# Reading a nanobody interface, swap by swap

The target, a type III secretion system protein from Erwinia: MIRVDSQRAFLAAWLRGEACSWCDPVGHELRFYTQSGPTLQLLPAPFSSFRLREALMRRFLAPGRYEGCYLSATPEGAPLLMLQLTGSEVPQDAIGTLYSLADMA

The starting binder, a nanobody of 113 residues: QVQLQESGGGLVQAGGSLRLSCAASGNSSLLSYVGWYRQAPGKEREFVAAIGGGDITEYADSVKGRFTISRDNAKNTVYLQMNSLKPEDTAVYYCASRWGQYWGQGTQVTVSS

Backbone model:
């Protein structure tokens, strides 16, 4: 997986179908990959204000908005927010959906 | 069965133009993301251009400024306009959907000097 240093490079890799990651200026990490199904992943920054129960409640209360989203964790227990991609998404909207679920927009 | 179909390939003189088309049978949503790739004899398949949701585009450096990808939603077709063609553009061109889940069979483009 290639680490890139800008959102523009992340979107370029997305369009090329290349697995990549990008850390935003706050320290939140986005990942895109297609192996085992096309997925967009958000890892909130360490020590962020991320609240798991609030994220789960947001998903529960707006199931259409968060269709295809689910929560997981790294082996170390850090939260992961996941979006299964269909190919019809506007990439910036897909990114915004995960940031919204994490309350980090 | 869902298939992608390329058309528009052929033989053209250097400096000439061709327009390739990619159409989907059976499901128009397959063209929401389309990538074009090419493979010359003895070389690895390489990325050429892609169009995604919201009509955002990306091009390989080798074709930027010469090739234009576009979508006509009314015709459920994605086009690759290839201008200022060079002999090194000679290859079989493929369209792909859903990051390679679906591929066309390819169309030959040959650019003579």
């Amino acid at each position: 997986m290639i680490r890139v240093d800008s959102q523009r490079a992340f979107l370029a890799a997305w369009l090329r179908g290349e697995a990549c990651s990008w850390c935003d200026p706050v320290g939140h990490e986005l990942r895109f990959y297609t192996q085992s199904g096309p997925t967009l992943q958000l890892l909130p920054a360490p020590f962020s204000s991320f609240r798991l129960r609030e994220a789960l409640m947001r998903r529960f209360l707006a199931p259409g908005r968060y269709e295809g989203c689910y929560l997981s964790a790294t082996p170390e227990g850090a939260p992961l927010l996941m979006l299964q991609l269909t190919g019809s998404e506007v990439p910036q909207d897909a990114i915004g959906t995960l940031y919204s679920l994490a309350d980090m927009a | 069965q869902v298939q992608l179909q390329e058309s528009g390939g052929g033989l053209v003189q250097a400096g000439g133009s061709l327009r390739l088309s990619c159409a989907a049978s059976g499901n128009s949503s397959l063209l929401s993301y389309v990538g074009w790739y090419r493979q010359a004899p003895g070389k690895e398949r390489e990325f050429v251009a892609a169009i995604g949701g919201g009509d955002i585009t990306e091009y390989a450096d080798s074709v930027k400024g010469r090739f234009t990808i576009s979508r006509d939603n009314a015709k459920n077709t994605v086009y690759l306009q290839m201008n200022s063609l060079k002999p090194e553009d000679t290859a079989v061109y493929y369209c792909a959907s859903r990051w390679g889940q679906y591929w066309g069979q390819g169309t030959q483009v040959t650019v003579s000097s």

The site combines helical target residues (L11, A12, W14, L15, R16, P91, Q92), F32 on a strand, and loop residues G17, T34, P38 and L85 through V90. Numbering is sequential along each chain, with no antibody scheme applied.

Every structure and binding effect here is predicted by computation, and none is measured in a lab. Each design is compared with its parent sequence, the best one up to that point.

## 1. What do S32A and E58R do?

Binder S32, in CDR1, rests against target S88. In CDR2, E58 touches target A12 and L15 and forms a salt bridge with R16.

The pair is predicted to be very harmful, and the parent stays. No reliable pose emerges. Reversing the charge would set one arginine against another, a plausible cause, though S32A may contribute.

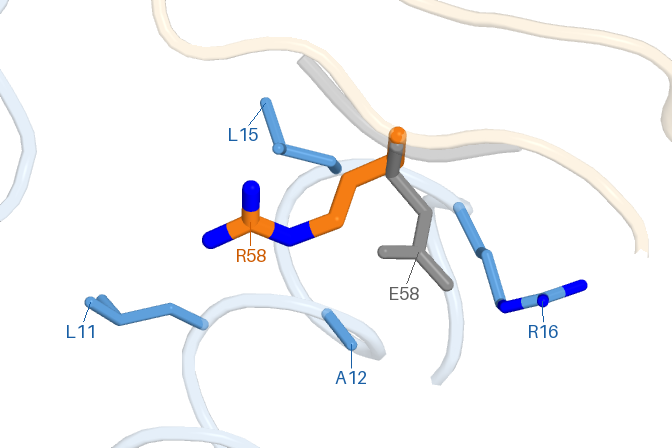
E58R laid onto the parent's pose near target A12, L15 and R16, with the old side chain gray, the new one orange and the target's residues blue. Throughout, dashed lines are the polar contacts of just the one model drawn; the discussion ignores those that don't recur across predictions.

## 2. How do S32K and I56L fare?

Binder S32 again starts beside target S88, while I56, in CDR2, lies against target L15 and P91.

This design is superior by the score and becomes the parent sequence. K32 still meets S88, L56 keeps only P91, and the binder's framework Y37 loses a hydrogen bond to the R16 backbone. These contacts don't explain the gain.

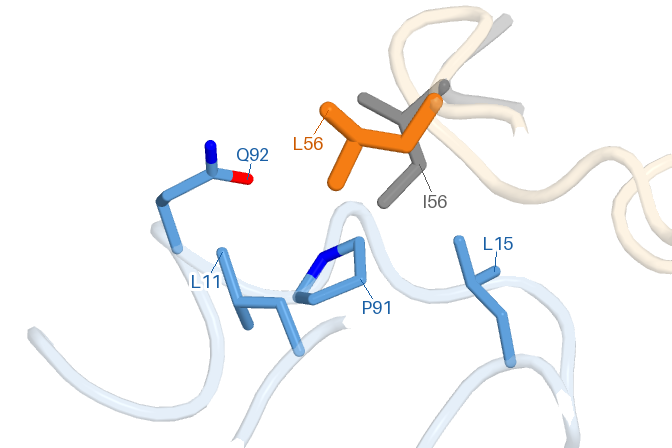
I56L beside target L11, L15, P91 and Q92.

## 3. What about G53S with W99F?

Binder G53, in CDR2, grazes target E89, V90 and P91. W99, in CDR3, hydrogen-bonds to the target's W14 backbone and nestles among W14, G17, F32, T34, P38, L85 and G87.

The swaps are predicted to destabilize the complex severely, leaving no dependable pose. Phenylalanine is smaller and lacks tryptophan's ring NH, while serine may crowd a close approach. Either could be responsible.

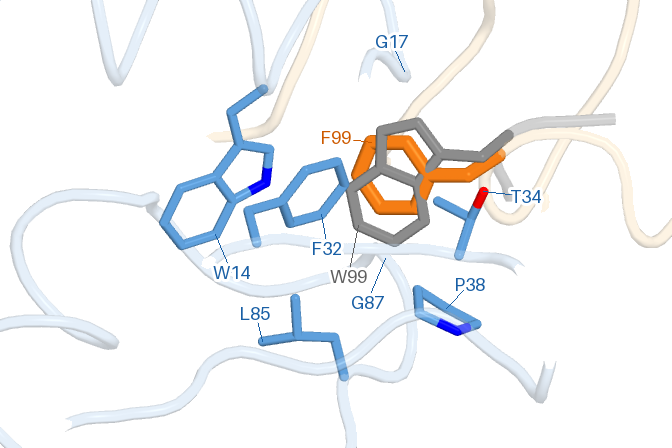
W99F among target W14, F32, T34, P38 and L85.

## 4. Where do I51A and Y59R lead?

Both sit in the binder's CDR2. I51 only brushes target L15, and Y59 bonds to target R16 through its own backbone.

The result is inferior by the score. Both contacts survive, and binder L56 even gains L15, so the interface offers no clear explanation. Shrinking I51 may weaken the loop's internal support.

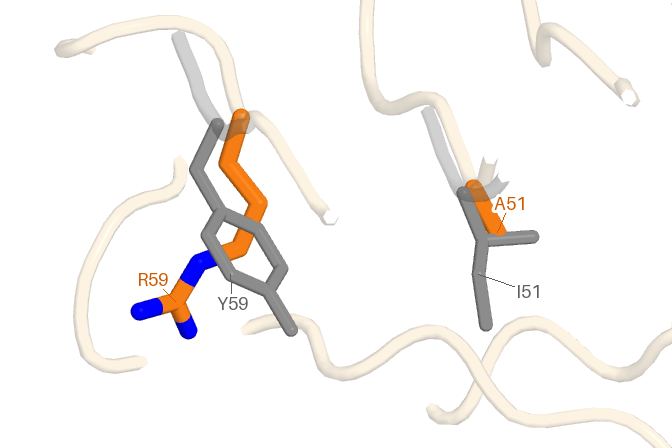
Y59R and I51A, with no target residue close enough to draw.

## 5. What happens with K32R and G53S?

Binder K32 leans on target S88, and G53 skims the E89 to P91 stretch.

Together they are computed to be strongly unfavorable. Yet R32 keeps S88, and S53 adds a hydrogen bond to the S88 backbone and contact with V90. Both G53S designs fall far behind, which suggests a cost to losing glycine's flexibility, although neither tests that swap alone.

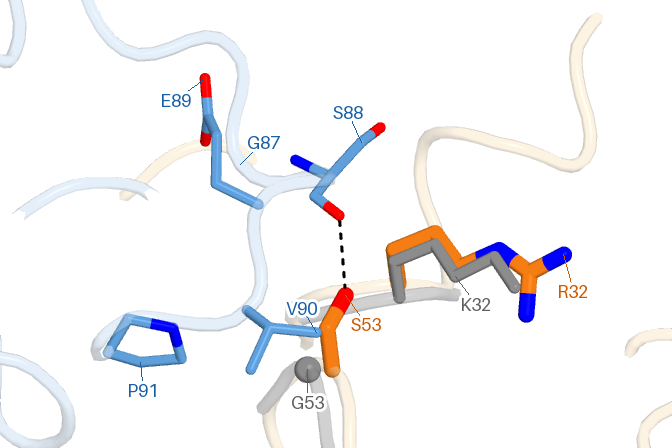
G53S and K32R along target G87 through P91.

## 6. What comes of G54P and Y59W?

In CDR2, binder G54 makes glancing contact with target V90, and Y59 has its backbone bond to R16.

By the score, this design is far inferior, and its placement is uncertain. Proline restricts the backbone where glycine frees it, so it may distort the loop. The bulkier W59 could also matter.

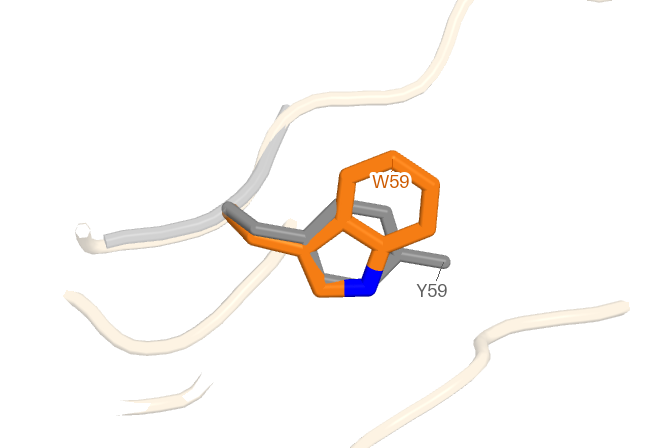
Y59W, with no target residue within drawing range.

## 7. And G54P with Y59E?

The same binder positions change, G54 near target V90 and Y59 bonded to R16, now with an acid at 59.

Again the prediction is very harmful, with no trustworthy pose. Two very different residues at 59 give the same outcome, which points toward the shared proline without proving it.

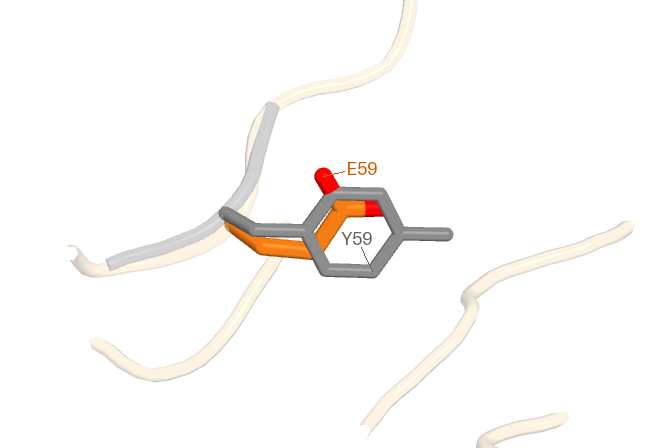
Y59E, with no target residue near enough to show.

## 8. How do K32M and A50L play out?

Binder K32 contacts target S88, and A50, in CDR2, sits against target L15.

This combination is computed to be highly unfavorable, and the binder finds no convincing position. Leucine may be too large for the space beside L15, but the loss of K32's charge can't be separated from that.

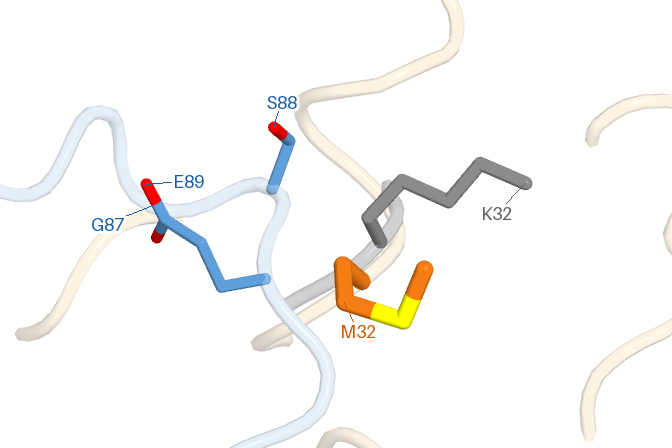
K32M next to target G87, S88 and E89.

## 9. What follows from Y33W and G54D?

Binder Y33, in CDR1, touches target L15 and G87 and hydrogen-bonds to the L15 backbone. G54 lies lightly against V90.

Strong destabilization of the complex is predicted, and the pose is unresolved. Tryptophan may overfill its space, or aspartate may disturb a turn that needs glycine.

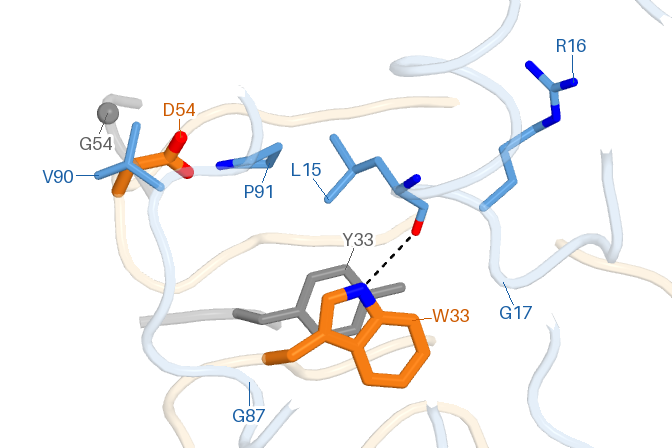
Y33W and G54D near target L15, G87, V90 and P91.

## 10. What do L31I and G52A change?

Binder L31, in CDR1, has no lasting contact with the target. G52, in CDR2, just reaches target L15.

The pair is predicted to stabilize the complex, and both swaps carry forward. A52 now presses against L15 and P91, and binder L56 gains L11 and L15, while W99 loses G17. The added methyl group probably fills a small hydrophobic gap. I31 still makes no steady contact, though an indirect role is possible.

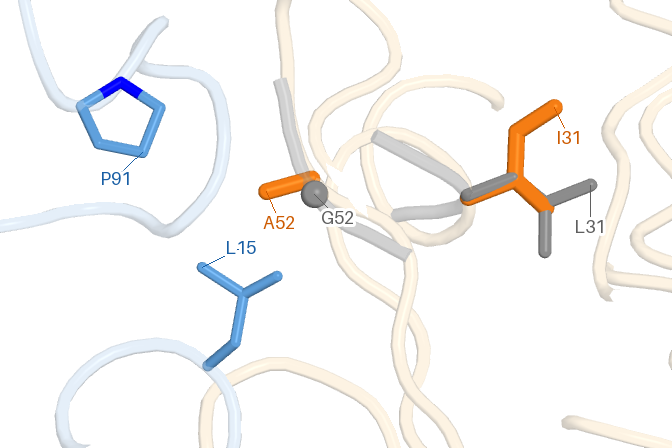
G52A and L31I, with target L15 and P91.

## 11. How about Y33L and R98K?

Binder Y33 contacts target L15 and G87, with a hydrogen bond to the L15 backbone. R98, in CDR3, bonds to the target's T86 backbone.

The design is computed to be favorable and takes over as the parent sequence. Both hydrogen bonds disappear: L33 keeps only G87, and K98 skims T86, G87 and S88. Binder W99 regains G17. Smaller neighbors might let the tryptophan settle better, but the contacts explain little here.

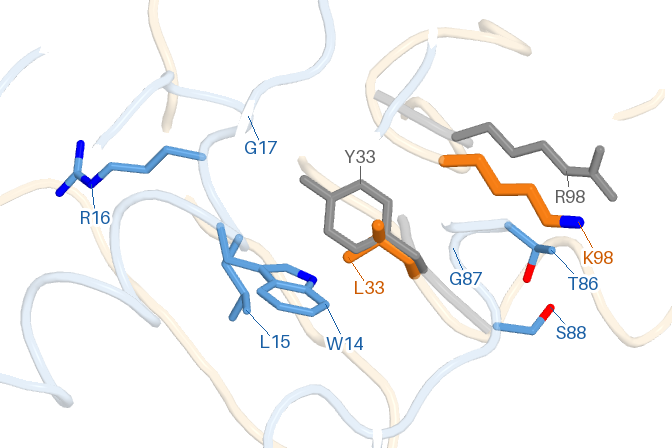
Y33L and R98K near target L15, T86, G87 and S88.

## 12. What is the effect of L33Y and W99F?

Binder L33 touches target G87, and W99 occupies its pocket between target W14, F32, P38 and L85.

These swaps are predicted to be harmful. Y33 bonds to the W14 and L15 backbones, but F99 gives up W14, G17 and T34, including the hydrogen bond, while picking up T86. The smaller ring probably fills the pocket less well, although the return to tyrosine may also cost something.

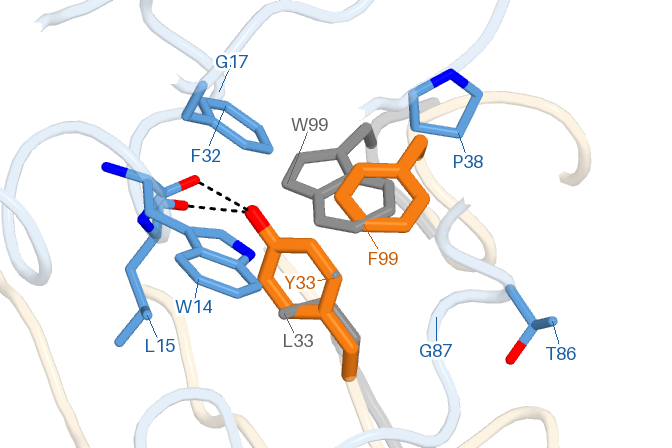
W99F and L33Y among target W14, L15, F32, P38 and G87.

## 13. Where do E58F and K98N leave things?

Binder E58 pairs with target R16 and touches A12 and L15. K98 has only faint contact with T86 through S88.

The design comes out far inferior by the score, without a credible pose. Phenylalanine cannot form the salt bridge, the likelier explanation given how little K98 touches.

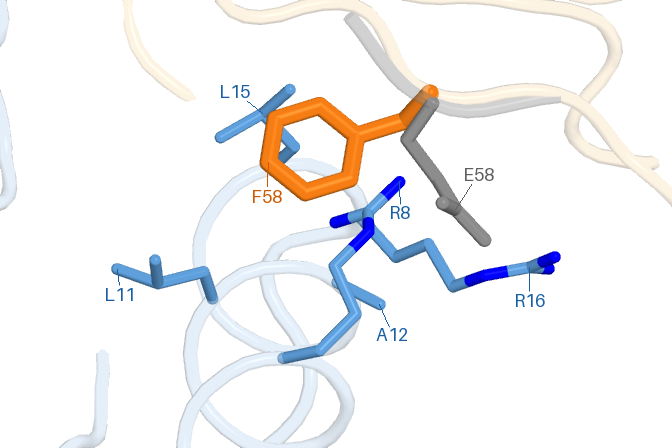
E58F laid onto the parent's pose near target A12, L15 and R16.

## 14. What do S29G and A50T bring?

Binder S29, in CDR1, brushes target S88, and A50 abuts target L15.

The computed effect is unfavorable. G29 has no steady contact, while T50 keeps L15 and adds a hydrogen bond to its backbone. A branched, polar side chain may fit poorly against this leucine, or glycine may loosen CDR1.

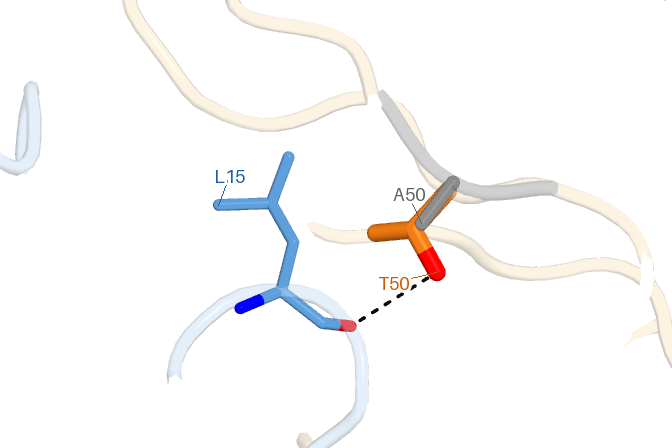
A50T beside target L15.

## 15. What happens with L33D and K98Y?

Both binder residues face the same target loop, L33 against G87 and K98 loosely beside T86 through S88.

The pair is predicted to destabilize the complex greatly, even though contacts multiply. D33 and binder G53 form backbone-to-backbone bonds with G87 and E89, respectively. Y98 reaches P38 and T86 and bonds to the L85 backbone. Burying aspartate's charge without a positive partner may outweigh all this.

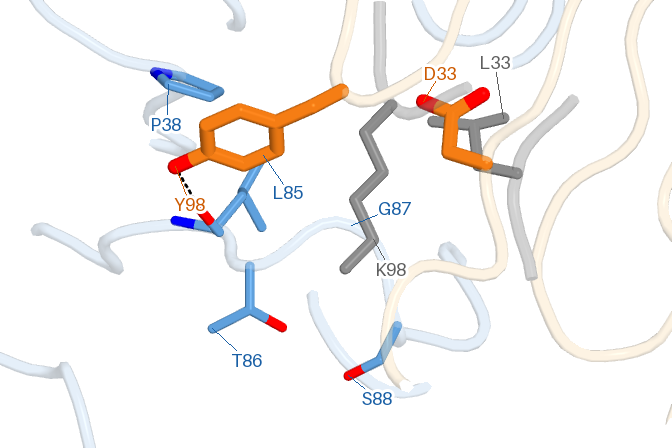
K98Y and L33D near target P38 and L85 through S88.

## 16. How do E58Y and W99L fare?

Binder E58 holds the salt bridge to target R16, and W99 spans the pocket from target W14 to L85.

A very harmful effect is predicted, and no pose can be trusted. Tyrosine removes the charge, and leucine removes the broad ring and its hydrogen bond. Either loss might suffice.

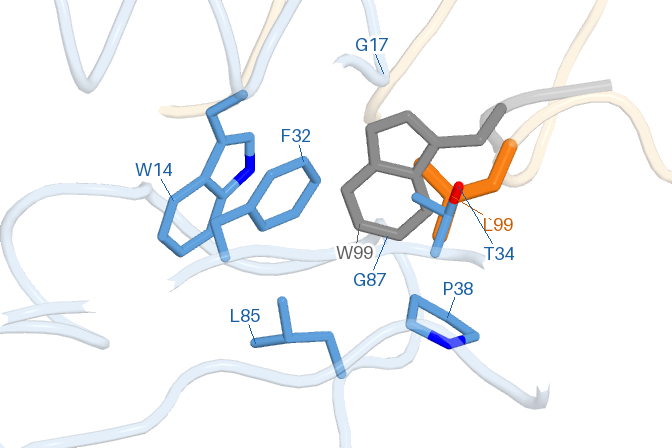
W99L laid onto the parent's pose among target W14, F32, P38 and L85.

## 17. What about L33I and Y59H?

Binder L33 rests on target G87, and the Y59 backbone bonds to target R16.

The swaps are predicted to be harmless, about level with the parent sequence, which stays. I33 keeps G87, as suits a similar aliphatic side chain. H59 only grazes R16, suggesting that the backbone bond is dispensable.

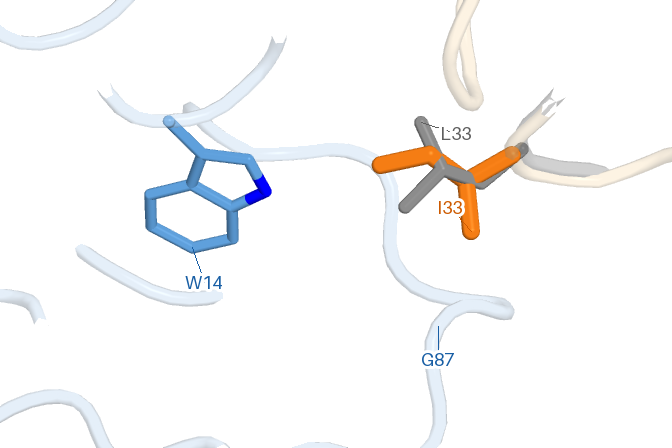
L33I near target W14 and G87.

## 18. What results from A50P and W99Y?

Binder A50 lies against target L15, while W99 fills its pocket and bonds to the target's W14 backbone.

This design is computed to be strongly unfavorable. P50 keeps L15. Y99 hydrogen-bonds to W14 and retains F32, P38, L85 and G87, but no longer lies against W14, G17 or T34. Poorer filling, backbone strain from proline, or both may be the cause.

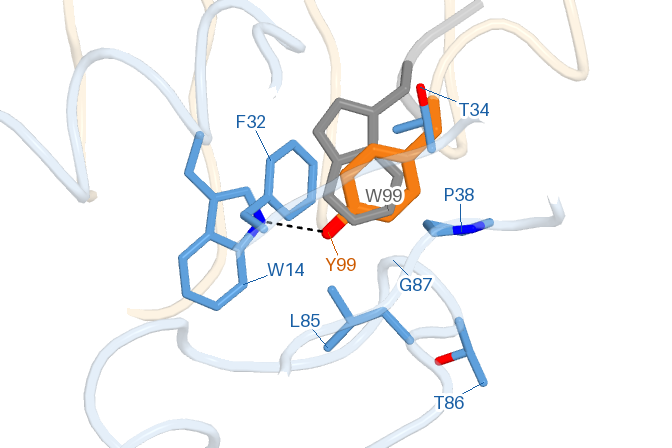
W99Y among target W14, F32, P38, L85 and G87.

## What this target wants

Design 11 is the best overall, far superior to the start by the score and with a confidently predicted interface. It carries L31I, S32K, Y33L, G52A, I56L and R98K.

Its sequence: QVQLQESGGGLVQAGGSLRLSCAASGNSSLIKLVGWYRQAPGKEREFVAAIAGGDLTEYADSVKGRFTISRDNAKNTVYLQMNSLKPEDTAVYYCASKWGQYWGQGTQVTVSS

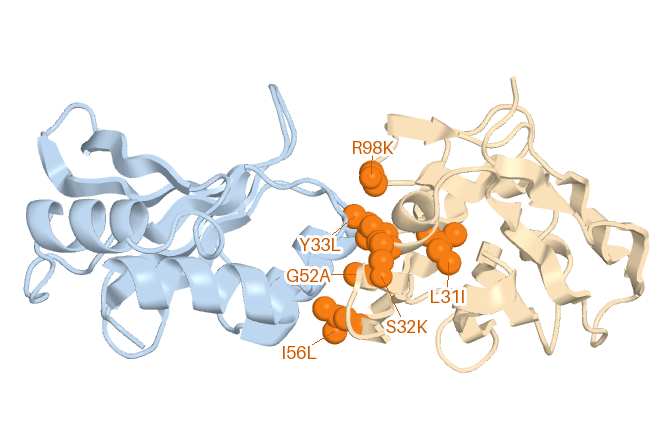
The final complex, with the target pale blue, the binder pale orange and the side chains that differ from the start as orange spheres.

Swaps always came in pairs, so preferences at single positions are inferences. The predictions favor two anchors on the binder: tryptophan at 99, filling the pocket lined by target W14, F32, T34, P38 and L85, and glutamate at 58, paired with target R16, which binder F47 also touches. Every design replacing either anchor falls behind.

Around target L11, L15 and P91, they favor closely fitted nonpolar side chains: alanine at binder positions 50 and 52, and leucine at 56. Along target G87 and S88, they favor leucine or isoleucine at 33 and lysine at 32 and 98.

The predictions argue against anything larger than alanine at 50, replacing the glycines at 53 and 54, and tryptophan or aspartate at 33. They also warn against chasing hydrogen bonds, since several designs gain them and fall behind, while the best sheds some and keeps its anchors.